The target is TsaB from Alphaproteobacteria, the tRNA (adenosine(37)-N6)-threonylcarbamoyltransferase complex dimerization subunit type 1.

Target sequence: MILAIDTSTAACSTALFGVNGQLVERRHEVIGRGHAEKLVPMVEELLGDHVPTQIIVGVGPGSFTGIRVGIAASQGLSIGWSVPLYGMSSLALLAAAAVGTDKVAAAMQGGHGELFVQQFTCKPLAPVADHQSLAPPAAARVIDAATVVGPGAQTLVDARHTGEALDQYPDAANTMHLPKPLRSLAPKPLYGRPPDAKPKAA

Starting binder sequence: MESFDENFKKVFEELAGEDFTFIELVEFLLELFFEALDELEEEGFDDDEIYDELLLDFKEAIKEIVKKKKKK

Backbone model:
């Protein structure tokens, strides 16, 4: 069985998949904050008596605190169960919700008035380029998919004046829609932009 | 940063002797991990190196608990 987790946004999202990749159970709660105290009890309820054979965790981009909670919890569970842990892009997970379109984009709120954005082909589901952190007008110039998915989607569509926005958070139940290369990343955070200088360390 | 690693070692030695499930131990250690991270962020430490170092301490604590439970 496969355990999937994404905590990169206001949603605390978990899913359990069976032998054939079929969804067995899911929990998806919009909690805002408090992922650290909510995630592990949710996983316990999700699993019941099952023990997963691998874990796939959303690595972002997204909320720094939320991503860190998901990865830290998954690392602890992986060690304790002695099972492999892999990462998945939270933008790719958003794109997976739009099965059947020609291409799709994912968009989330980033910092400093920017959006984390990435465009995908749908058949197969594959990124066109690396994700970017862009102001909405700049994102509107580089993203040409008619459908945009994510909590930043409406902002992008408004700036572009075309297309449609699907307002939803990354959902762990969509994990097995990802091709294996998109759900076999290193379990390390994907930050949306380079970190700032660190003058406090001096 | 040495004090955080020392606190983890003391806490997990006591918890390893308790009748907790593995998931309960992960939950306790995860809460301690993020409490320490919040304190360091309030003191002005907020970079990926500090997170990575604390994460390594957390993972080592989990490994030590797993070792002790297997011997018991």
């Amino acid at each position: 069985m496969i355990l999937a987790i994404d905590t990169s946004t206001a949603a605390c999202s978990t899913a359990l998949f069976g032998v054939n990749g079929q969804l067995v159970e899911r929990r998806h709660e919009v909690i805002g904050r408090g992922h650290a105290e909510k995630l592990v009890p949710m996983v316990e309820e999700l699993l019941g008596d099952h023990v997963p054979t691998q874990i796939i965790v959303g690595v972002g981009p997204g909320s720094f605190t939320g991503i860190r909670v998901g990865i830290a919890a998954s690392q602890g569970l992986s060690i304790g169960w002695s099972v492999p842990l892999y990462g998945m892009s939270s933008l790719a997970l958003l794109a997976a919700a739009a099965v059947g379109t020609d291409k799709v984009a994912a968009a989330m709120q980033g910092g400093h008035g920017e959006l984390f954005v990435q465009q995908f082909t749908c058949k197969p589901l594959a990124p066109v380029a690396d994700h970017q952190s862009l102001a909405p007008p700049a994102a509107a110039r580089v993203i040409d998919a008619a459908t945009v998915v994510g909590p930043g989607a409406q902002t992008l569509v408004d700036a572009r004046h075309t297309g449609e926005a699907l307002d939803q958070y990354p959902d762990a139940a969509n994990t097995m829609h990802l091709p294996k290369p998109l759900r076999s990343l290193a379990p390390k955070p994907l930050y949306g932009r380079p970190p700032d200088a660190k003058p406090k360390a001096a | 940063m040495e004090s955080f690693d020392e606190n983890f070692k003391k806490v997990f030695e006591e918890l390893a002797g308790e009748d907790f499930t593995f998931i309960e131990l992960v939950e306790f250690l995860l809460e301690l991990f993020f409490e320490a991270l919040d304190e360091l962020e309030e003191e002005g430490f907020d970079d990926d190196e500090i997170y990575d170092e604390l994460l390594l301490d957390f993972k080592e604590a989990i490994k030590e608990i797993v070792k002790k439970k297997k011997k018991k």

All the structures and outcomes here are computed predictions, judged at the binding interface, and none is measured.

Problem: Ile62, in the binder's third helix, lies against the target's Gly76 and Ile79. Would the Ile62 to Glu variant be predicted to bind less well than its parent, the starting design?

Solution: Yes, less well, and the variant finds no reliable placement on the target. Glycine and isoleucine side chains offer a carboxylate no partner, so the mutation probably trades a hydrophobic contact for a stranded charge. The parent stays.

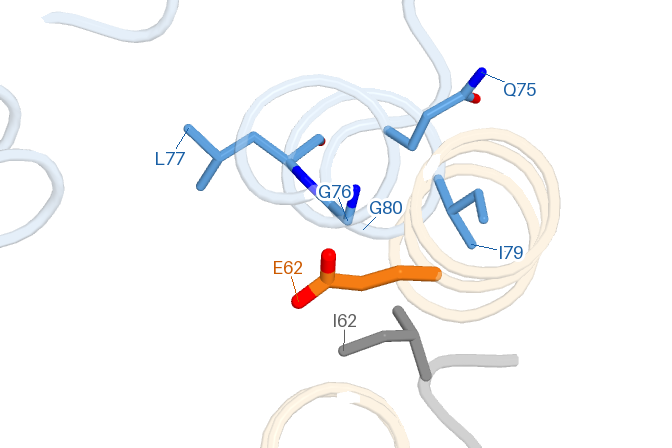
Ile62 to Glu, laid onto the parent's pose near the target's Gly76 and Ile79, with the old side chain gray, the new one orange and target residues blue. Only one of the repeated predictions is pictured each time, with dashes for its possible hydrogen bonds; the text goes by what most predictions agree on, which may be fewer bonds.

Problem: Glu41, in the binder's second helix, forms a salt bridge with the target's Arg68. What happens to predicted affinity when Glu41 to Asp is introduced?

Solution: It holds steady, and the parent stays. The shorter Asp41 makes no consistent contact, which suggests that the bridge contributes little. Elsewhere, the binder's Glu31 approaches the target's like-charged Glu37, and its Lys59 leaves the target's Gln75.

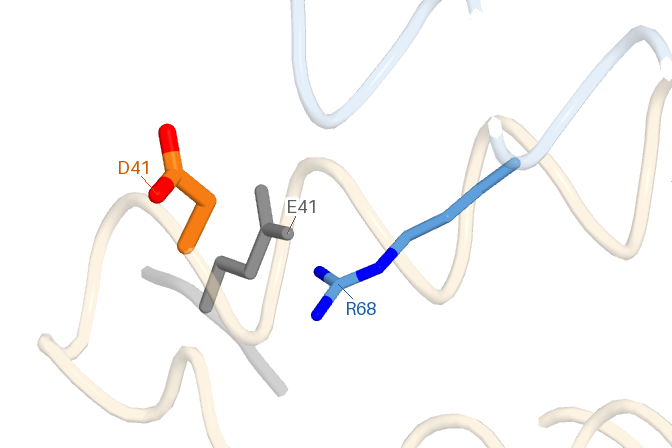
Glu41 to Asp, with the target's Arg68.

Problem: The binder's Lys59, in the third helix, rests against the target's Gln75 and Ile79. Does Lys59 to Glu reduce predicted binding?

Solution: No, binding holds, and the parent is unchanged. Glu59 loses Gln75 but still touches Ile79. That contact probably uses the carbon stem both side chains share, leaving the charge at the tip unimportant.

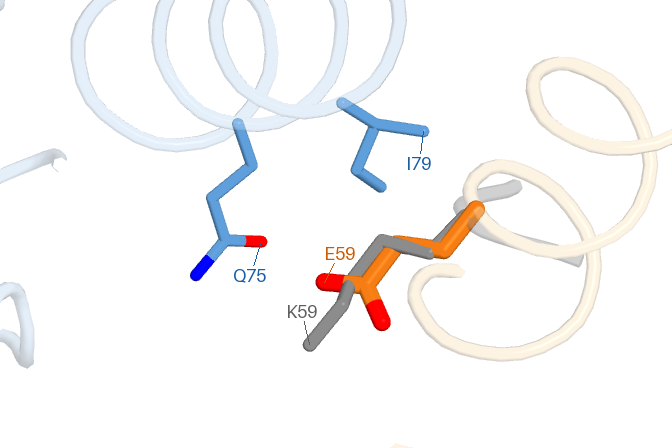
Lys59 to Glu, beside the target's Gln75 and Ile79.

Problem: Leu30, in the binder's second helix, sits on the target's Ala72 and Ala73. After the Leu30 to Tyr mutation, does predicted binding go down?

Solution: Yes, it goes down, and the model cannot dock the variant with confidence. The two alanines present a nonpolar surface that leucine seems to fit closely, and a longer ring with a hydroxyl probably suits it poorly. Leu30 stays.

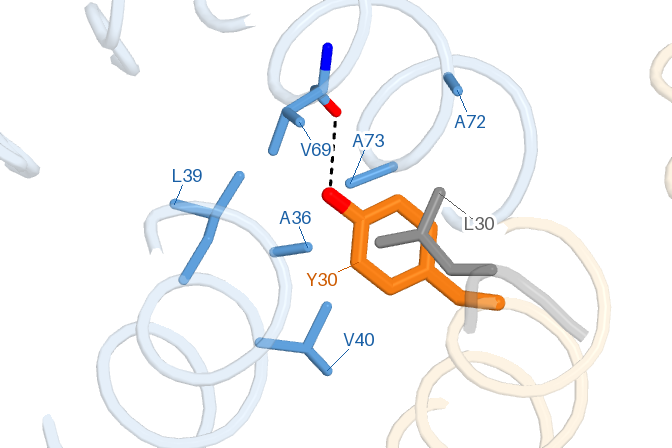
Leu30 to Tyr, near the target's Val40, Val69, Ala72 and Ala73.

Problem: While Glu41 pairs with the target's Arg68, Tyr51 in the binder's third helix leans on the same arginine and hydrogen-bonds to its backbone. Would Glu41 to Asn together with Tyr51 to Lys be predicted to mature affinity?

Solution: No, the pair erodes affinity and is dropped. The binding pose becomes uncertain. Removing a ring and putting a positive charge near Arg68 is a plausible cause, but the two mutations cannot be judged separately.

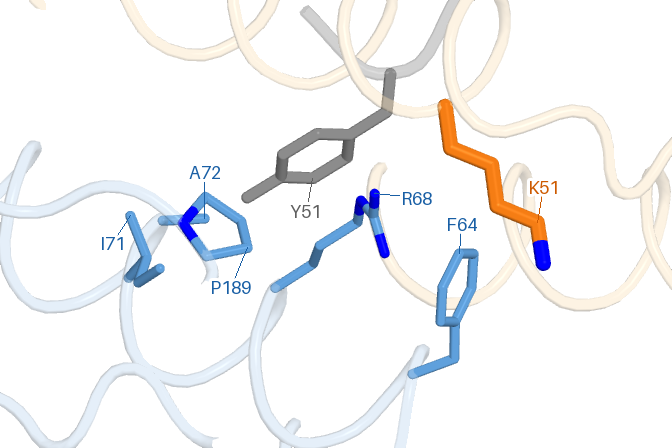
Tyr51 to Lys, near the target's Arg68, Ile71 and Ala72.

Problem: Another variant changes only the binder's Glu41, the salt-bridge partner of the target's Arg68. Would you keep Glu41 to Ile or drop it?

Solution: Keep it; predicted binding improves, and this variant becomes the parent. The bridge is gone, and Ile41 just grazes the target's Phe64. The binder's Glu31 now meets the target's Glu37, while its Ile23 and Val26 lose the target's Trp81 and Leu77, respectively. Since aspartate also lost the bridge and gained nothing, the benefit probably comes from a nonpolar side chain near Phe64, though so light a contact is thin evidence.

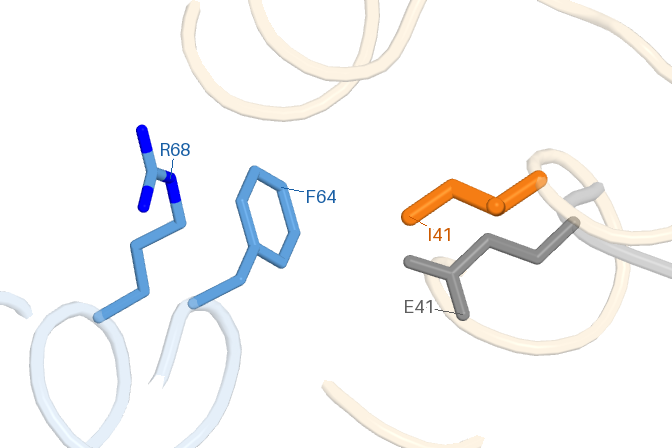
Glu41 to Ile, with the target's Phe64 and Arg68.

Problem: Phe58, in the binder's third helix, covers the target's Gly76. Would the Phe58 to Glu variant be expected to bind less well than the parent?

Solution: Yes, far less well, with no dependable pose, so it is discarded. Glycine leaves an open patch on the target helix where a ring can lie close. Glutamate probably fails to cover it and pays for being shielded from water.

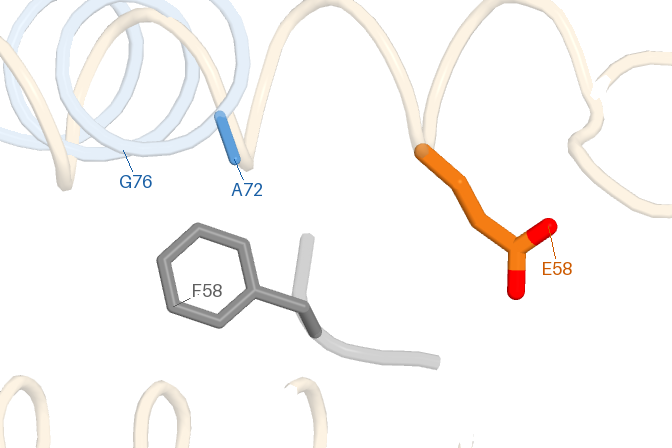
Phe58 to Glu, laid onto the parent's pose by the target's Ala72 and Gly76.

Problem: The binder's Leu30 touches the target's Ala72 and Ala73, and its neighbor Glu31 touches the target's Glu37. What happens to predicted affinity when Leu30 to Lys and Glu31 to Met are introduced together?

Solution: It falls sharply, no convincing complex emerges, and neither mutation is kept. A charge against the alanines is the likelier culprit, although this variant alone cannot show that.

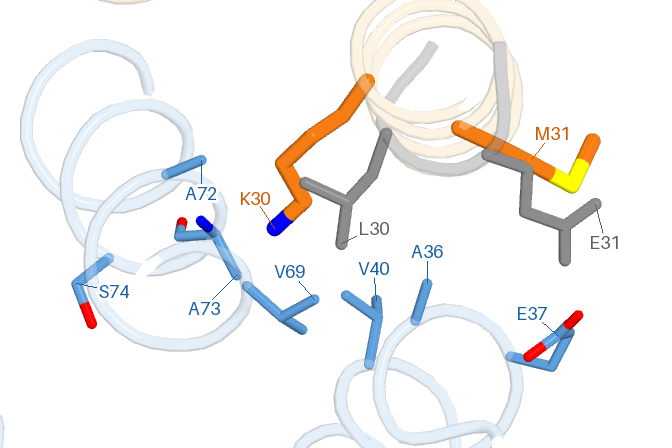
Leu30 to Lys and Glu31 to Met, laid onto the parent's pose near the target's Glu37, Ala72 and Ala73.

Problem: Asp48, in the binder's third helix, forms a salt bridge with the target's Arg68, and Leu30 covers the target's alanine pair. Does Leu30 to Thr combined with Asp48 to His reduce predicted binding?

Solution: Yes, it does, and the binder's placement is again unclear. Threonine is smaller and more polar than leucine, and histidine lacks the negative charge that pairs with arginine. Either change could be responsible. The parent stays.

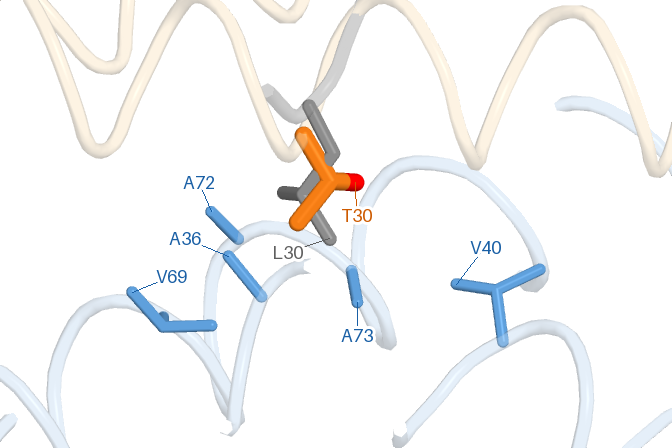
Leu30 to Thr, near the target's Val69, Ala72 and Ala73.

Problem: Now the binder's Leu30, on the target's Ala72 and Ala73, changes by itself. After Leu30 to Lys, does predicted binding go down?

Solution: Yes, steeply, and the variant has no trustworthy pose, so it is dropped. Lysine alone is thus enough to account for the loss seen alongside Met31. With the tyrosine result, this suggests that the site needs both leucine's shape and its nonpolar character.

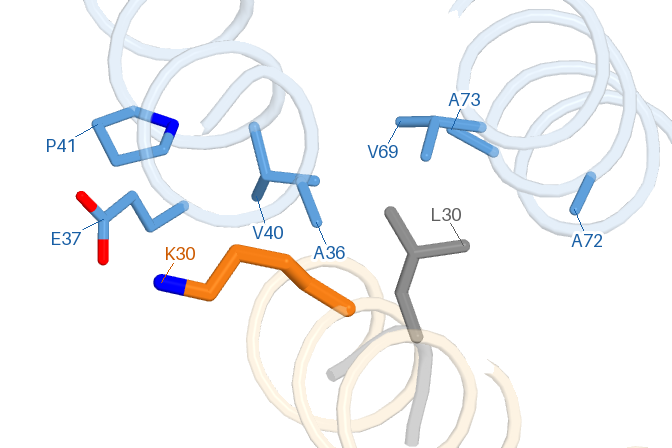
Leu30 to Lys, near the target's Ala36, Val40, Ala72 and Ala73.

Problem: In the parent's third helix, Asp47 lies against the target's Phe64 and Tyr51 against its Arg68. Would Asp47 to Gly together with Tyr51 to Phe count as affinity-maturing in the predictions?

Solution: Yes, the pair matures affinity by a wide margin, and both mutations pass into the new parent. Gly47 only brushes Phe64, and Phe51 keeps the contact with Arg68. Shedding a carboxylate beside an aromatic ring may help, as may shedding a hydroxyl at the interface, but neither mutation can take the credit alone.

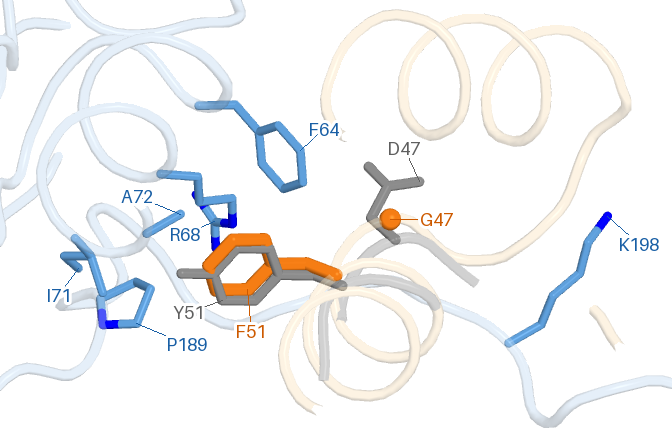
Tyr51 to Phe and Asp47 to Gly, near the target's Phe64 and Arg68.

Problem: The binder's new Phe51 rests on the target's Arg68. Would you keep or drop a Phe51 to Trp variant?

Solution: Drop it; predicted binding suffers. Yet Trp51 keeps Arg68 and also reaches the target's Ile71 and Ala72, while the binder's Phe22, Phe58 and Lys59 gain the target's Leu77, Ala72 and Gln75, respectively. These contacts do not explain the loss. The larger ring may strain the fit, so touching more of the target need not help.

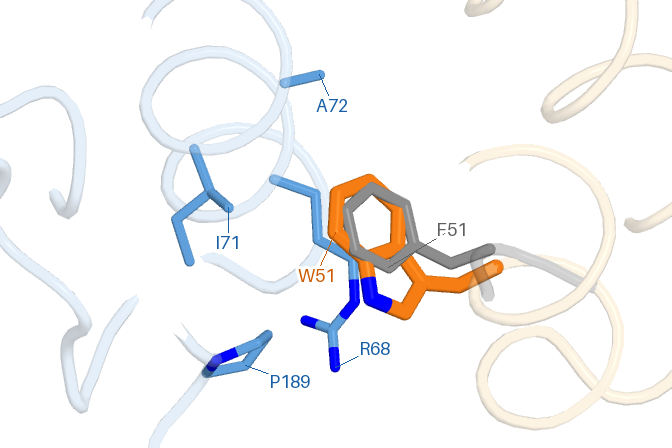
Phe51 to Trp, with the target's Arg68, Ile71 and Ala72.

Problem: Glu31, in the binder's second helix, lies against the target's Glu37. Would the Glu31 to Ile variant be predicted to bind less well than the parent?

Solution: No, it would bind better, and it becomes the parent. Ile31 still touches Glu37, and the binder's Val26 regains the target's Leu77. Isoleucine probably keeps the contact with the glutamate's carbon stem while removing a repulsion between negative charges.

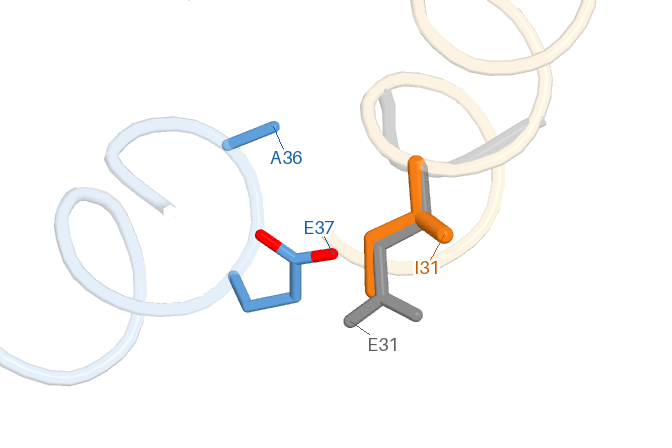
Glu31 to Ile, beside the target's Ala36 and Glu37.

Problem: Asp38, in the binder's second helix, lightly touches the target's Thr65, while Glu53, in the third, has no regular partner on the target. What happens to predicted affinity with Asp38 to Glu and Glu53 to Ile?

Solution: It falls a long way, and the pose becomes doubtful. The parent's sparse contacts at these positions explain neither the loss nor which mutation causes it. Both are left behind.

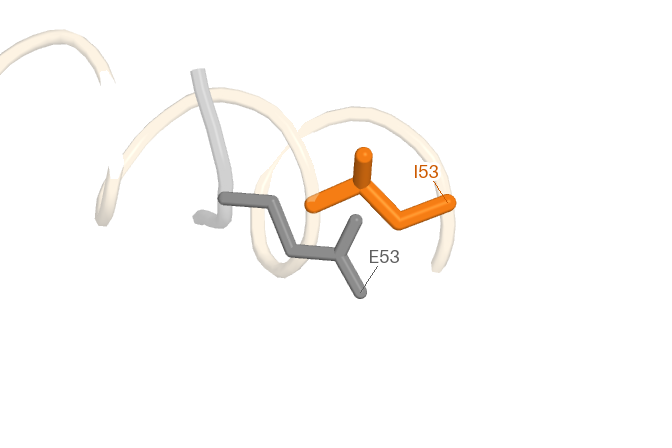
Glu53 to Ile, with no target residue close enough to be drawn.

Problem: Phe34, in the binder's second helix, nestles among the target's Ala36, Thr65, Arg68, Val69 and Ala72. Does Phe34 to Leu reduce predicted binding?

Solution: Yes, it does, so Phe34 stays. Leu34 keeps Ala36, Thr65 and Val69 but loses Arg68 and Ala72, while the binder's Phe51 picks up the target's Ile71 and Pro189. Leucine is still hydrophobic, so what the site misses is probably the broad, flat ring.

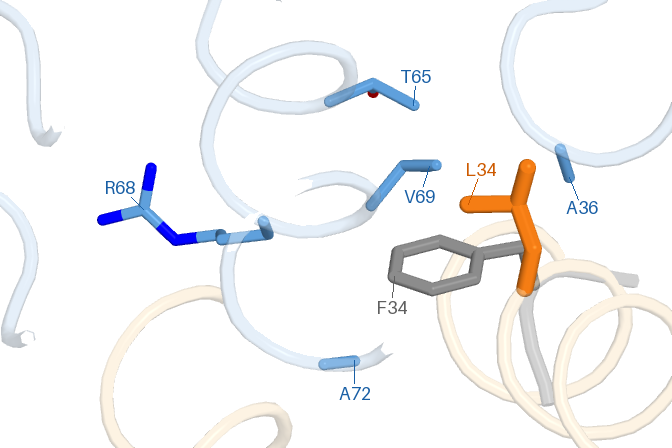
Phe34 to Leu, among the target's Ala36, Thr65, Arg68, Val69 and Ala72.

Problem: The binder's Asp38, at the fringe of the target's Thr65, now changes alone. After Asp38 to Glu, does predicted binding go down?

Solution: Yes, a great deal, and the parent stays. Glu38 skims Thr65 just as aspartate did, so the contacts give no explanation. Still, one extra methylene is enough for a large loss, with no need to blame Ile53 for the earlier one.

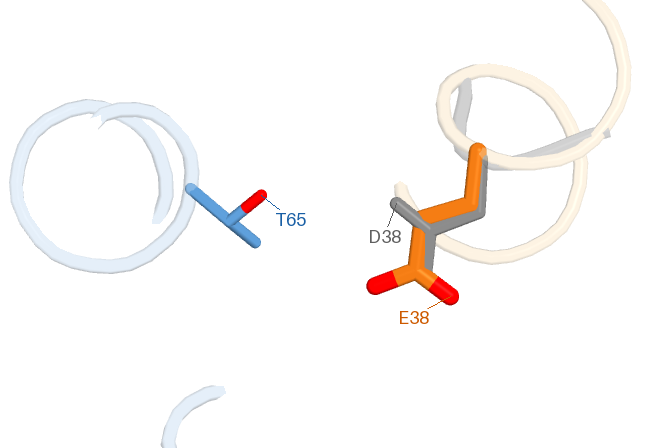
Asp38 to Glu, beside the target's Thr65.

Problem: Lys63, in the binder's third helix, leans on the target's Ile79. Would Lys63 to Arg be expected to mature affinity?

Solution: No, predicted affinity stays flat, and the mutation is not carried forward. Arg63 touches Ile79 too, presumably because both long, positive side chains offer a similar carbon stem.

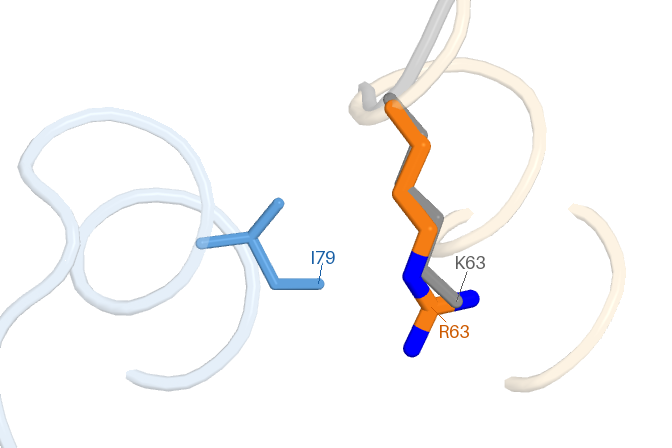
Lys63 to Arg, beside the target's Ile79.

Problem: The binder's Phe34 again lies among the target's Ala36, Thr65, Arg68, Val69 and Ala72. Would you keep or drop Phe34 to Tyr?

Solution: Either way; predicted binding does not shift, and the parent stays. Tyr34 retains Ala36, Thr65 and Val69, and the binder's Leu30, Leu37 and Phe51 gain the target's Val69, Arg68 and Ile71, respectively. Tyrosine gives up Arg68 and Ala72 just as leucine did, yet at no cost, which suggests that the ring matters more than those particular contacts.

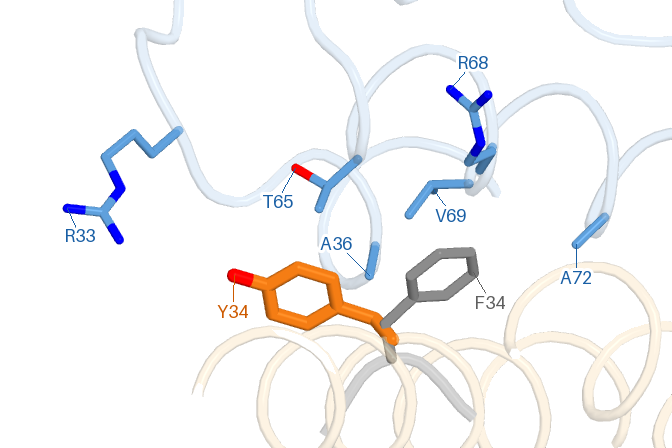
Phe34 to Tyr, among the target's Ala36, Thr65, Arg68, Val69 and Ala72.

The best design overall carries Glu31 to Ile, Glu41 to Ile, Asp47 to Gly and Tyr51 to Phe. It has a confidently modelled interface and is predicted to bind far better than the starting design.

Final binder sequence: MESFDENFKKVFEELAGEDFTFIELVEFLLILFFEALDELIEEGFDGDEIFDELLLDFKEAIKEIVKKKKKK

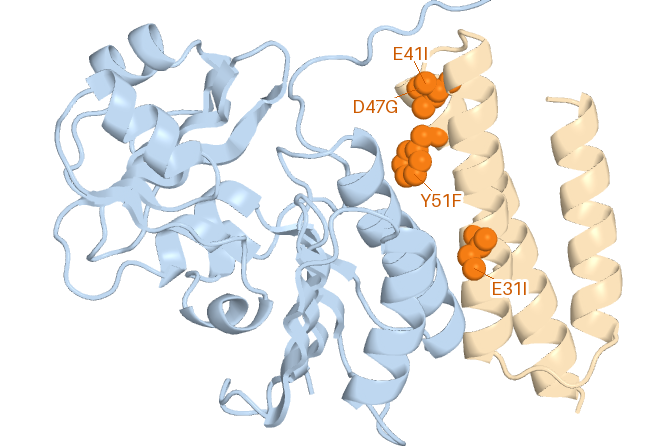
The whole final complex, with the target pale blue, the binder pale orange and the side chains that differ from the start as orange spheres.

For this target, the predictions favor a largely nonpolar binder face along the target helix running from Phe64 to Gly80. Its core is leucine at binder position 30 over Ala72 and Ala73, phenylalanine or tyrosine at 34 by Val69, and Phe58 and Ile62 around Gly76. Phenylalanine at 51 suits the target's Arg68, which also keeps its salt bridge with the binder's Asp48. At the margins, the predictions prefer isoleucine to glutamate at 31, facing the target's Glu37, and at 41, near its Phe64. Glycine at 47 is supported only together with Phe51.

Along the target's Ile79, binder position 59 tolerates lysine or glutamate, and 63 lysine or arginine. The changes to avoid, by these predictions, are lysine or tyrosine at 30, glutamate at 58 or 62, leucine at 34, tryptophan at 51, and lengthening Asp38 to glutamate.